Researcher: A tryptophan on one helix marks this site, with leucines beside it and acidic residues nearby. The target is a two-component system response regulator from Planctomycetota, possibly just one domain of it, and the binder is a nanobody.

Target: MNSKKILIIDDEPDILWLTSLMLGKAGYEILTADSGRDVFEIIQNQKPDLLLIDLILPVIYGNWLCKQIKSSEEFKHIPIILFTAYHDIMTAEKAKSLGADGFITKPFEAKELIAKIDNILSESAAL

Starting nanobody: QVQLQESGGGLVQPGGSLRLSCAASGTIFDLIYLGWYRQAPGKERELVASILRRGRASYAESVEGRFTISRDNVKNTLYLQMNSLKPEDTAMYYCRDYFDGSWGQGTQVTVSS

The two are predicted to dock like this:
Amino acid sequence: MNSKKILIIDDEPDILWLTSLMLGKAGYEILTADSGRDVFEIIQNQKPDLLLIDLILPVIYGNWLCKQIKSSEEFKHIPIILFTAYHDIMTAEKAKSLGADGFITKPFEAKELIAKIDNILSESAAL
Amino acid sequence: QVQLQESGGGLVQPGGSLRLSCAASGTIFDLIYLGWYRQAPGKERELVASILRRGRASYAESVEGRFTISRDNVKNTLYLQMNSLKPEDTAMYYCRDYFDGSWGQGTQVTVSS
């Protein structure tokens, strides 16, 4: 089973609940944050294997947060999946330009979320 | 296991209104993310609106301002209030639970003069 640790950053409590249930059932260890404010401290202390970052966060936009993490020599190796609630289409090109390793649009299914995470984590583990 | 049953469809004139319901049977209280989809003949199912347990909702551009999604968490019932109906709203309407990925059987809405 998965021993991997996923940090979910989203200001919507229902999304944090839903993703925690879906991913916990799949065997992941889940960390949650409801803003971008303390994310670097959380990453440093808890060393998550993957980040799920909502694009729309209070105070700090998720795209800015994604770019900051990917600019850090210490943290840039951590894969990032972007959550988007935009009705306008997020594309693979837009996600890549932000430094993200993938994206998921809301609403989403458990199978879609789990498959995206599994694929990205498998790519990170390959030599 | 979530079971979903839509109702409230029918025939209506352009400019009219309908209210769709989706009863969640056999489900636990914890239906976090629900949505309405529609499928017109020969087209793919498309998202109409979605709603989280606490009531945060989003809408397709084509229905925004005319449709309102809501839910009753005591009754585990999802609603879609459809106002200012147009012929292009004619479709089979389905409700969905995103945790389990379940679909209802659908209710037909027909808008014709």

Modeller: That tryptophan is the target's W17. Numbering runs sequentially along each chain, without an antibody scheme. Every structure and binding effect here is computed, not measured.

Researcher: The binder's I32, in CDR1, rests against the target's D14, W17 and L18, while R56 in CDR2 forms a salt bridge with E12. Where does I32→M + R56→V stand against the start in predicted binding?

Modeller: Far behind, with no reliable placement on the target. Valine cannot make the salt bridge and methionine is longer and floppier than isoleucine, so either swap could be responsible.

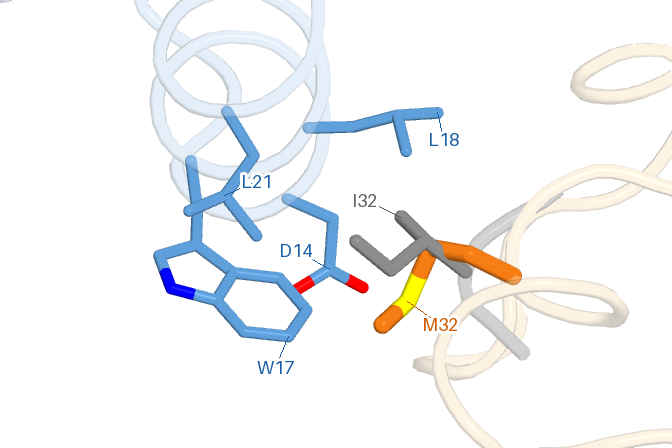
I32→M beside the target's D14, W17, L18 and L21, with the old side chain gray, the new one orange and target residues blue. The close-ups each come from a single predicted structure, whose polar contacts are dashed; the text goes by what most predictions agree on, which may be fewer bonds.

Researcher: Does I32→H alone, at that same contact, give better affinity?

Modeller: No, far poorer predicted affinity, and the pose is uncertain. A flat, polar ring probably suits the greasy W17 and L18 surface less than branched isoleucine does.

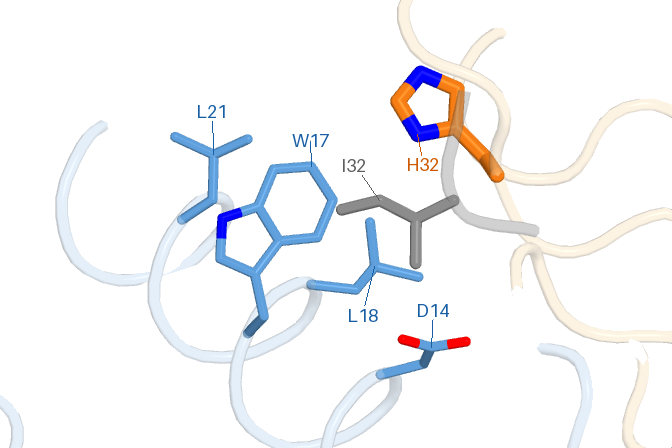
I32→H with the target's D14, W17, L18 and L21.

Researcher: In the binder's CDR3, Y98 lies against the target's P107, and F99 against L18, L21 and M22. Is Y98→I + F99→L expected to keep, gain or lose binding?

Modeller: It is likely to lose a great deal. No dependable complex emerges. Both replacements are hydrophobic, so ring size or shape may matter at one or both positions.

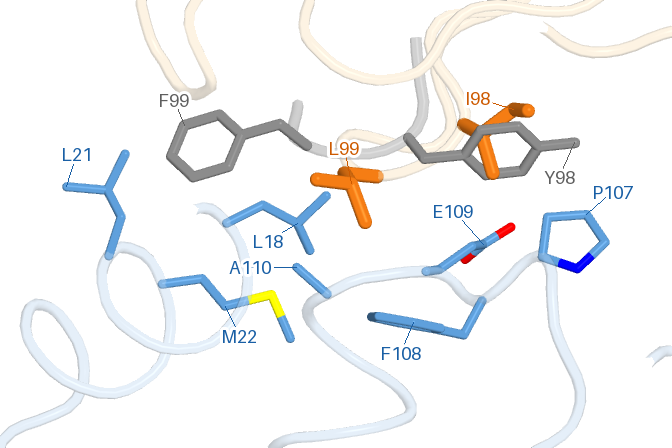
Y98→I + F99→L near the target's L18, L21, M22 and P107.

Researcher: The binder's L52, in CDR2, meets the target's E12, D14 and I15. How does L52→Q + F99→M alter the interaction?

Modeller: It is sharply diminished in the prediction, leaving the docking unresolved. Glutamine puts a polar group where leucine covered I15, and methionine removes a ring; either might hurt.

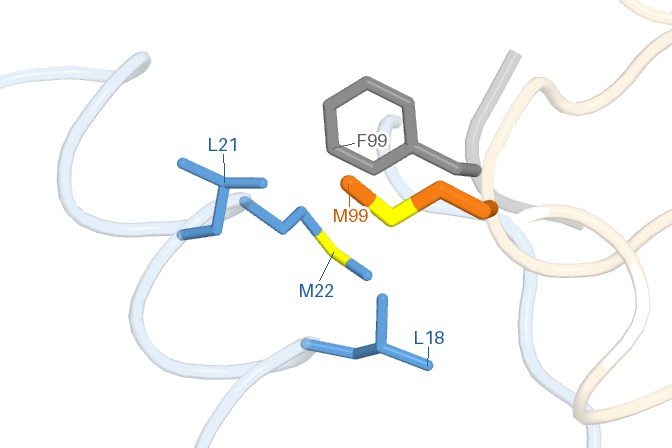
F99→M with the target's L18, L21 and M22.

Researcher: The binder's S58, in CDR2, only grazes the target's H87. Is binding diminished in I32→V + L52→M + S58→N + F99→I, which also changes three of the packing residues above?

Modeller: Yes, the predicted loss is large, with no trustworthy pose. The hydrophobic swaps look conservative, but together they may spoil the fit. None can be singled out.

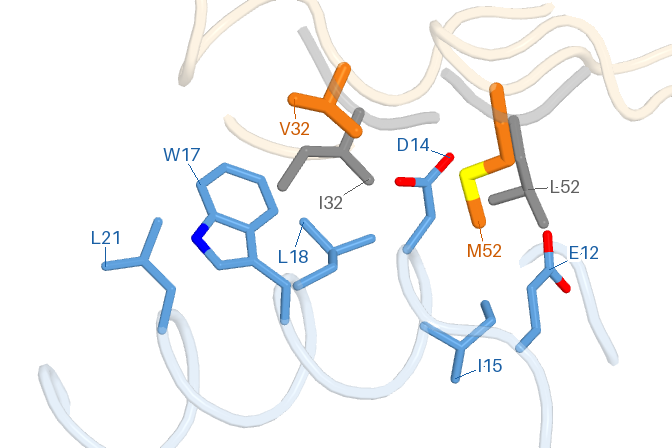
I32→V and L52→M near the target's E12, D14, I15, W17 and L18.

Researcher: The binder's Y33, in CDR1, spans the target's I15, L18 and P107. Does Y33→V + F99→L, also changing the contact with M22, make it bind better?

Modeller: No, it is predicted to bind much worse and finds no clear position. Shrinking two rings that both touch L18 plausibly leaves that patch poorly covered.

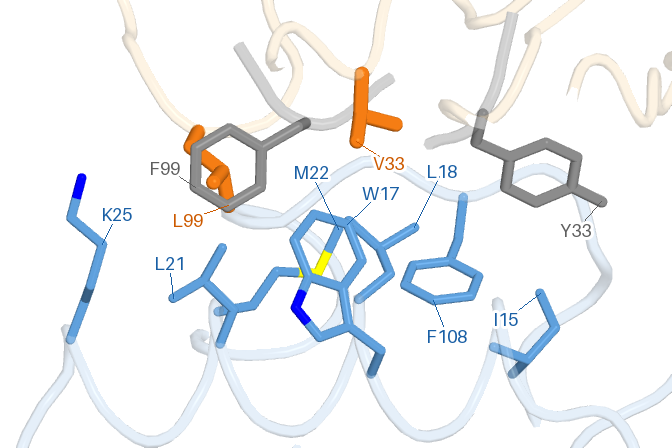
Y33→V + F99→L near the target's I15, L18, L21 and M22.

Researcher: Where does S58→D, at the glancing contact with the target's H87, stand against the start?

Modeller: Level in predicted binding, so it is not kept. The aspartate just brushes the target's A85. This position seems peripheral enough to tolerate a charge.

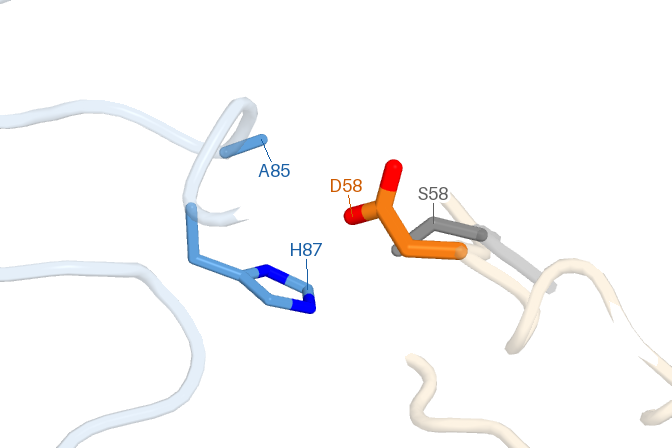
S58→D with the target's A85 and H87.

Researcher: The binder's F29 and L34 in CDR1, A57 in CDR2 and D100 in CDR3 have no consistent target contacts. Does F29→S + L34→V + A57→T + D100→Y improve affinity?

Modeller: No, predicted affinity is far poorer, and the placement is unreliable. Direct contacts don't explain this; the swaps may disturb how the loops are supported.

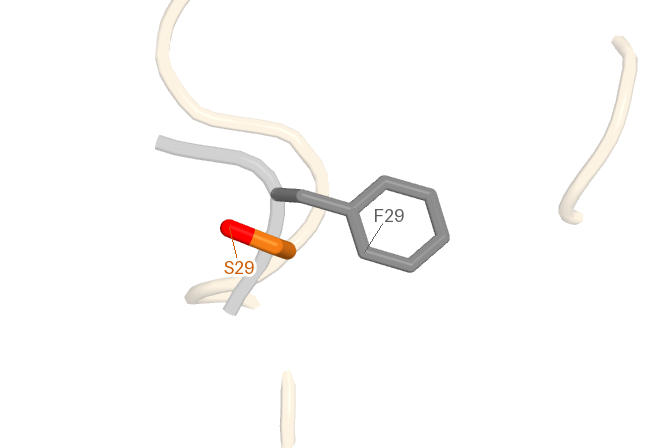
F29→S, with no target residue close enough to draw.

Researcher: The binder's S50, in CDR2, lightly touches the target's P107. Should S50→G keep, gain or lose binding?

Modeller: It is likely to lose heavily, with no convincing pose. So faint a contact hardly accounts for that. Glycine may loosen the backbone or leave a gap beside the proline.

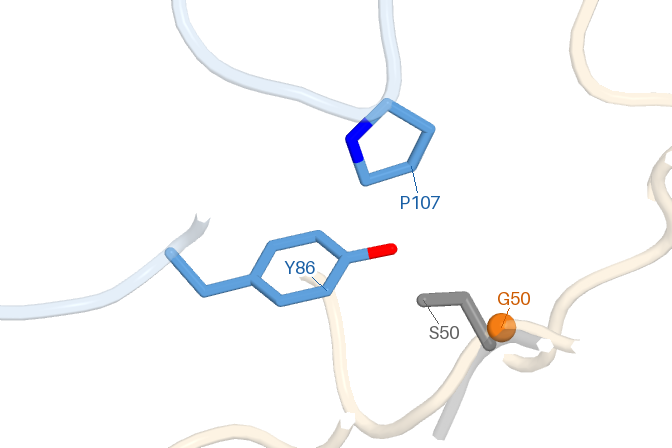
S50→G with the target's Y86 and P107.

Researcher: The binder's Y59, in CDR2, has a backbone hydrogen bond with the target's H87. How does I32→H + Y33→F + Y59→F + Y98→F, also changing contacts around L18 and P107, alter the interaction?

Modeller: The modelled interaction is greatly diminished and its geometry uncertain. I32→H does comparable damage alone, so this says little about the tyrosine hydroxyls.

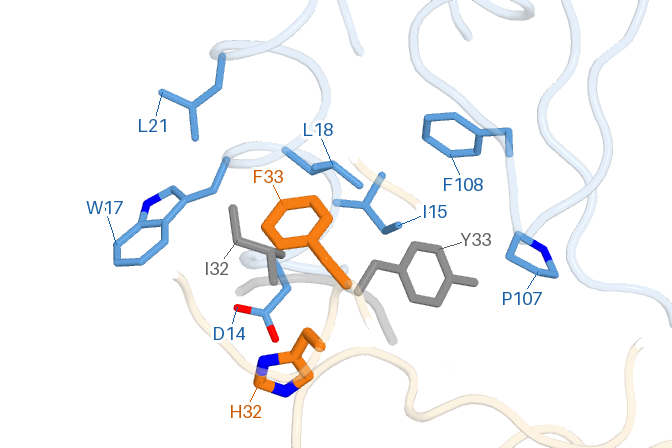
I32→H and Y33→F, laid onto the earlier design's pose, near the target's I15, W17, L18 and P107.

Researcher: The binder's D30, in CDR1, has no lasting contact with the target. Is binding diminished by D30→G?

Modeller: No, it is predicted to be enhanced, and this variant becomes the current lead. Glycine makes no steady contact either, and F99 even loses touch with L21, so contacts don't explain the gain. The loop may bend more easily, or benefit from shedding a negative charge.

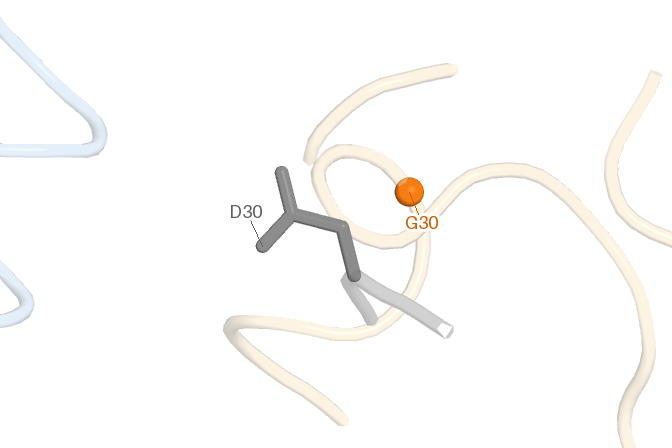
D30→G, with the old binder laid onto the new pose and no target residue close enough to draw.

Researcher: In the current lead, the binder's S50 sits against the target's P107. Does S50→D make it bind better?

Modeller: No, predicted binding is worse. Aspartate only skims P107, and a charge is probably unwelcome beside that nonpolar ring. Given the glycine result, a small, neutral side chain seems to fit best.

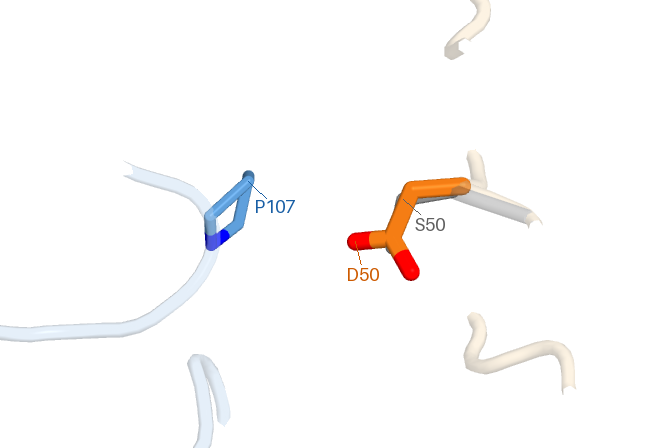
S50→D with the target's P107.

Researcher: The binder's R96, in CDR3, forms a salt bridge with the target's E109, and F99 now touches L18 and M22. Where does R96→H + F99→Y stand?

Modeller: Ahead in predicted binding, making it the current lead. H96 packs against E109 and hydrogen-bonds to it, while Y99 reaches L21 as well as L18 and M22. Keeping a ring at 99 may preserve coverage that the aliphatic swaps lacked, but the credit belongs to the pair.

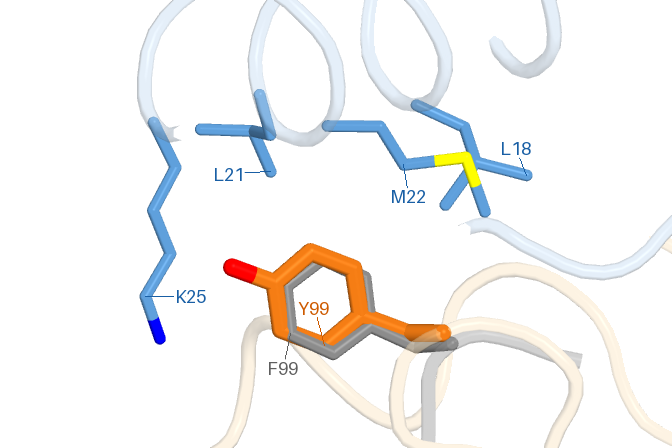
F99→Y with the target's L18, L21, M22 and K25.

Researcher: The binder's R53, in CDR2, now holds the target's D14 through a backbone hydrogen bond. Does R53→K give better affinity?

Modeller: No, predicted affinity is about equal, and the current lead stays. Lysine retains the bond, and the neighbouring R54 gains a salt bridge with D14. Exchanging one long, positive side chain for another apparently matters little.

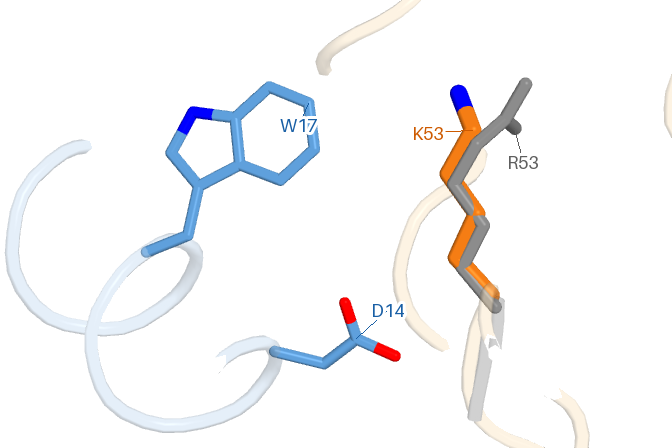
R53→K with the target's D14 and W17.

Researcher: In the current lead, the binder's F29 lies against the target's W17 and L21. Would F29→W keep, gain or lose binding?

Modeller: It is likely to keep it, with no reason to adopt the swap. The larger ring touches L21 but no longer W17, so extra bulk seems to buy nothing.

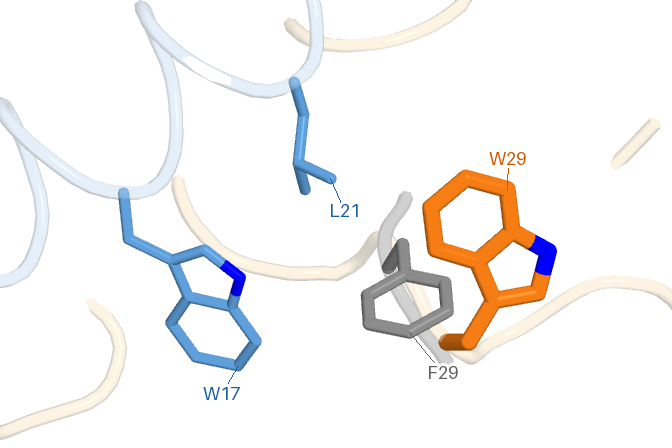
F29→W with the target's W17 and L21.

Researcher: The binder's R54, in CDR2, contacts the target's P13 and D14, with a backbone hydrogen bond to the latter. How does F29→Y + S50→L + R54→M + H96→Y, also changing residues on W17, P107 and E109, alter the interaction?

Modeller: It is strongly diminished in the prediction. M54 keeps the backbone bond but loses the packing, and Y29 touches only L21. L50 still meets P107, and Y96 still hydrogen-bonds to E109. Lost positive charge near D14 or crowding at 50 could contribute, but neither is isolated.

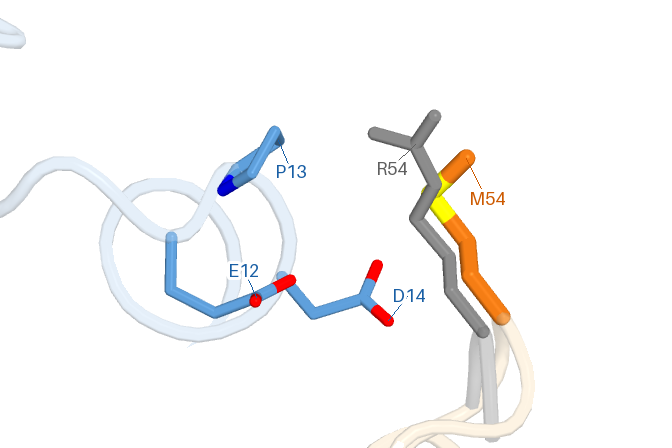
R54→M with the target's E12, P13 and D14.

Researcher: The binder's I28, in CDR1, and D100 make no steady contacts, while R53 bonds to the target's D14 and R56 pairs with E12. Is binding diminished in I28→F + R53→K + R56→K + D100→Y?

Modeller: No, the prediction is enhanced binding, and all four swaps enter the current lead. K53 keeps its backbone bond and adds packing against W17. K56 scarcely reaches E12, suggesting that salt bridge is dispensable, and neither F28 nor Y100 settles on the target. R53→K alone made little difference, so the source of the gain is unclear.

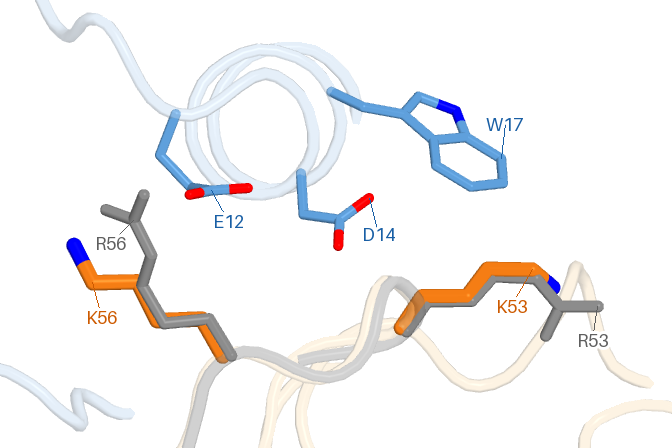
R53→K and R56→K with the target's E12, D14 and W17.

Researcher: The binder's Y98 now covers the target's P107, F108 and E109. Y33 and L52 still meet I15, and H96 bonds to E109. Does Y33→L + L52→A + H96→Y + Y98→K make it bind better?

Modeller: No, it is predicted to bind far worse, without a credible pose. Removing the rings at 33 and 98 and trimming L52 probably strips away central packing, though the individual effects can't be separated.

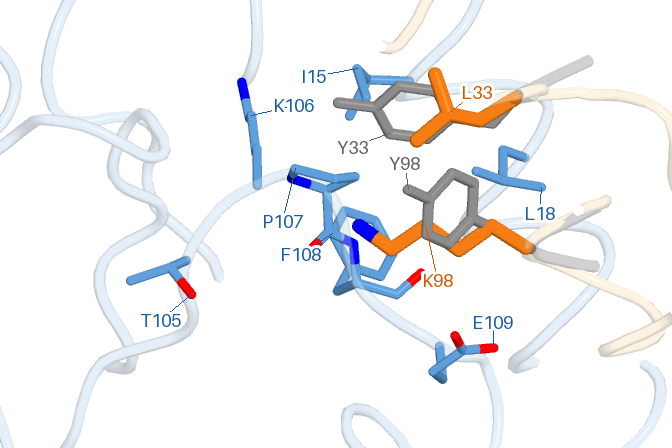
Y33→L and Y98→K, laid onto the earlier design's pose, near the target's I15, L18, P107, F108 and E109.

Researcher: Which design comes out best overall?

Modeller: The one carrying I28→F + D30→G + R53→K + R56→K + R96→H + F99→Y + D100→Y. Its predicted binding is far better than the start's, and its interface is modelled with confidence.

Final nanobody: QVQLQESGGGLVQPGGSLRLSCAASGTFFGLIYLGWYRQAPGKERELVASILKRGKASYAESVEGRFTISRDNVKNTLYLQMNSLKPEDTAMYYCHDYYYGSWGQGTQVTVSS

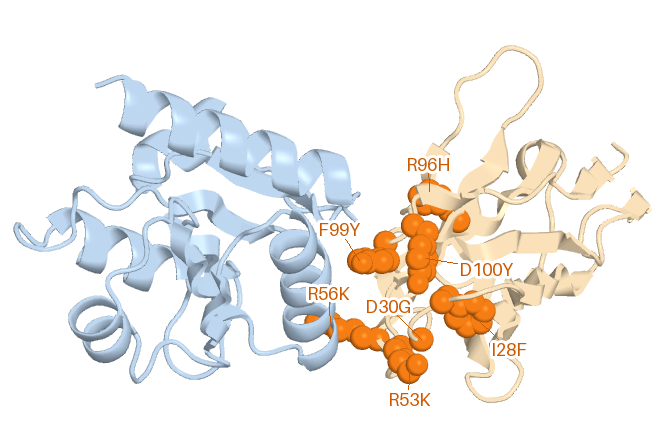
The whole final complex, with the target pale blue, the binder pale orange and side chains that differ from the start as orange spheres.

Researcher: What does this target want from a binder?

Modeller: The predictions favor close hydrophobic cover of its helix and neighbouring loop: the binder's I32 against W17 and L18, L52 against I15, and aromatic rings at 33, 98 and 99 across L18, L21, M22, P107 and F108. The evidence for L52 and the rings comes from combined swaps. Beside P107 they favor a small, neutral serine at 50, with framework L47 also resting there.

At the acidic edges, the favored design has positive residues at 53 and 54, bonded through the backbone to D14, and histidine at 96 bonded to E109. The binder's Y59 adds a backbone bond with H87. The starting salt bridges appear optional, glycine is preferred to aspartate at 30, and position 58 tolerates aspartate.

The predictions argue against histidine at 32, glycine or aspartate at 50, and combinations that replace the central rings with aliphatic side chains, even ones that stay hydrophobic.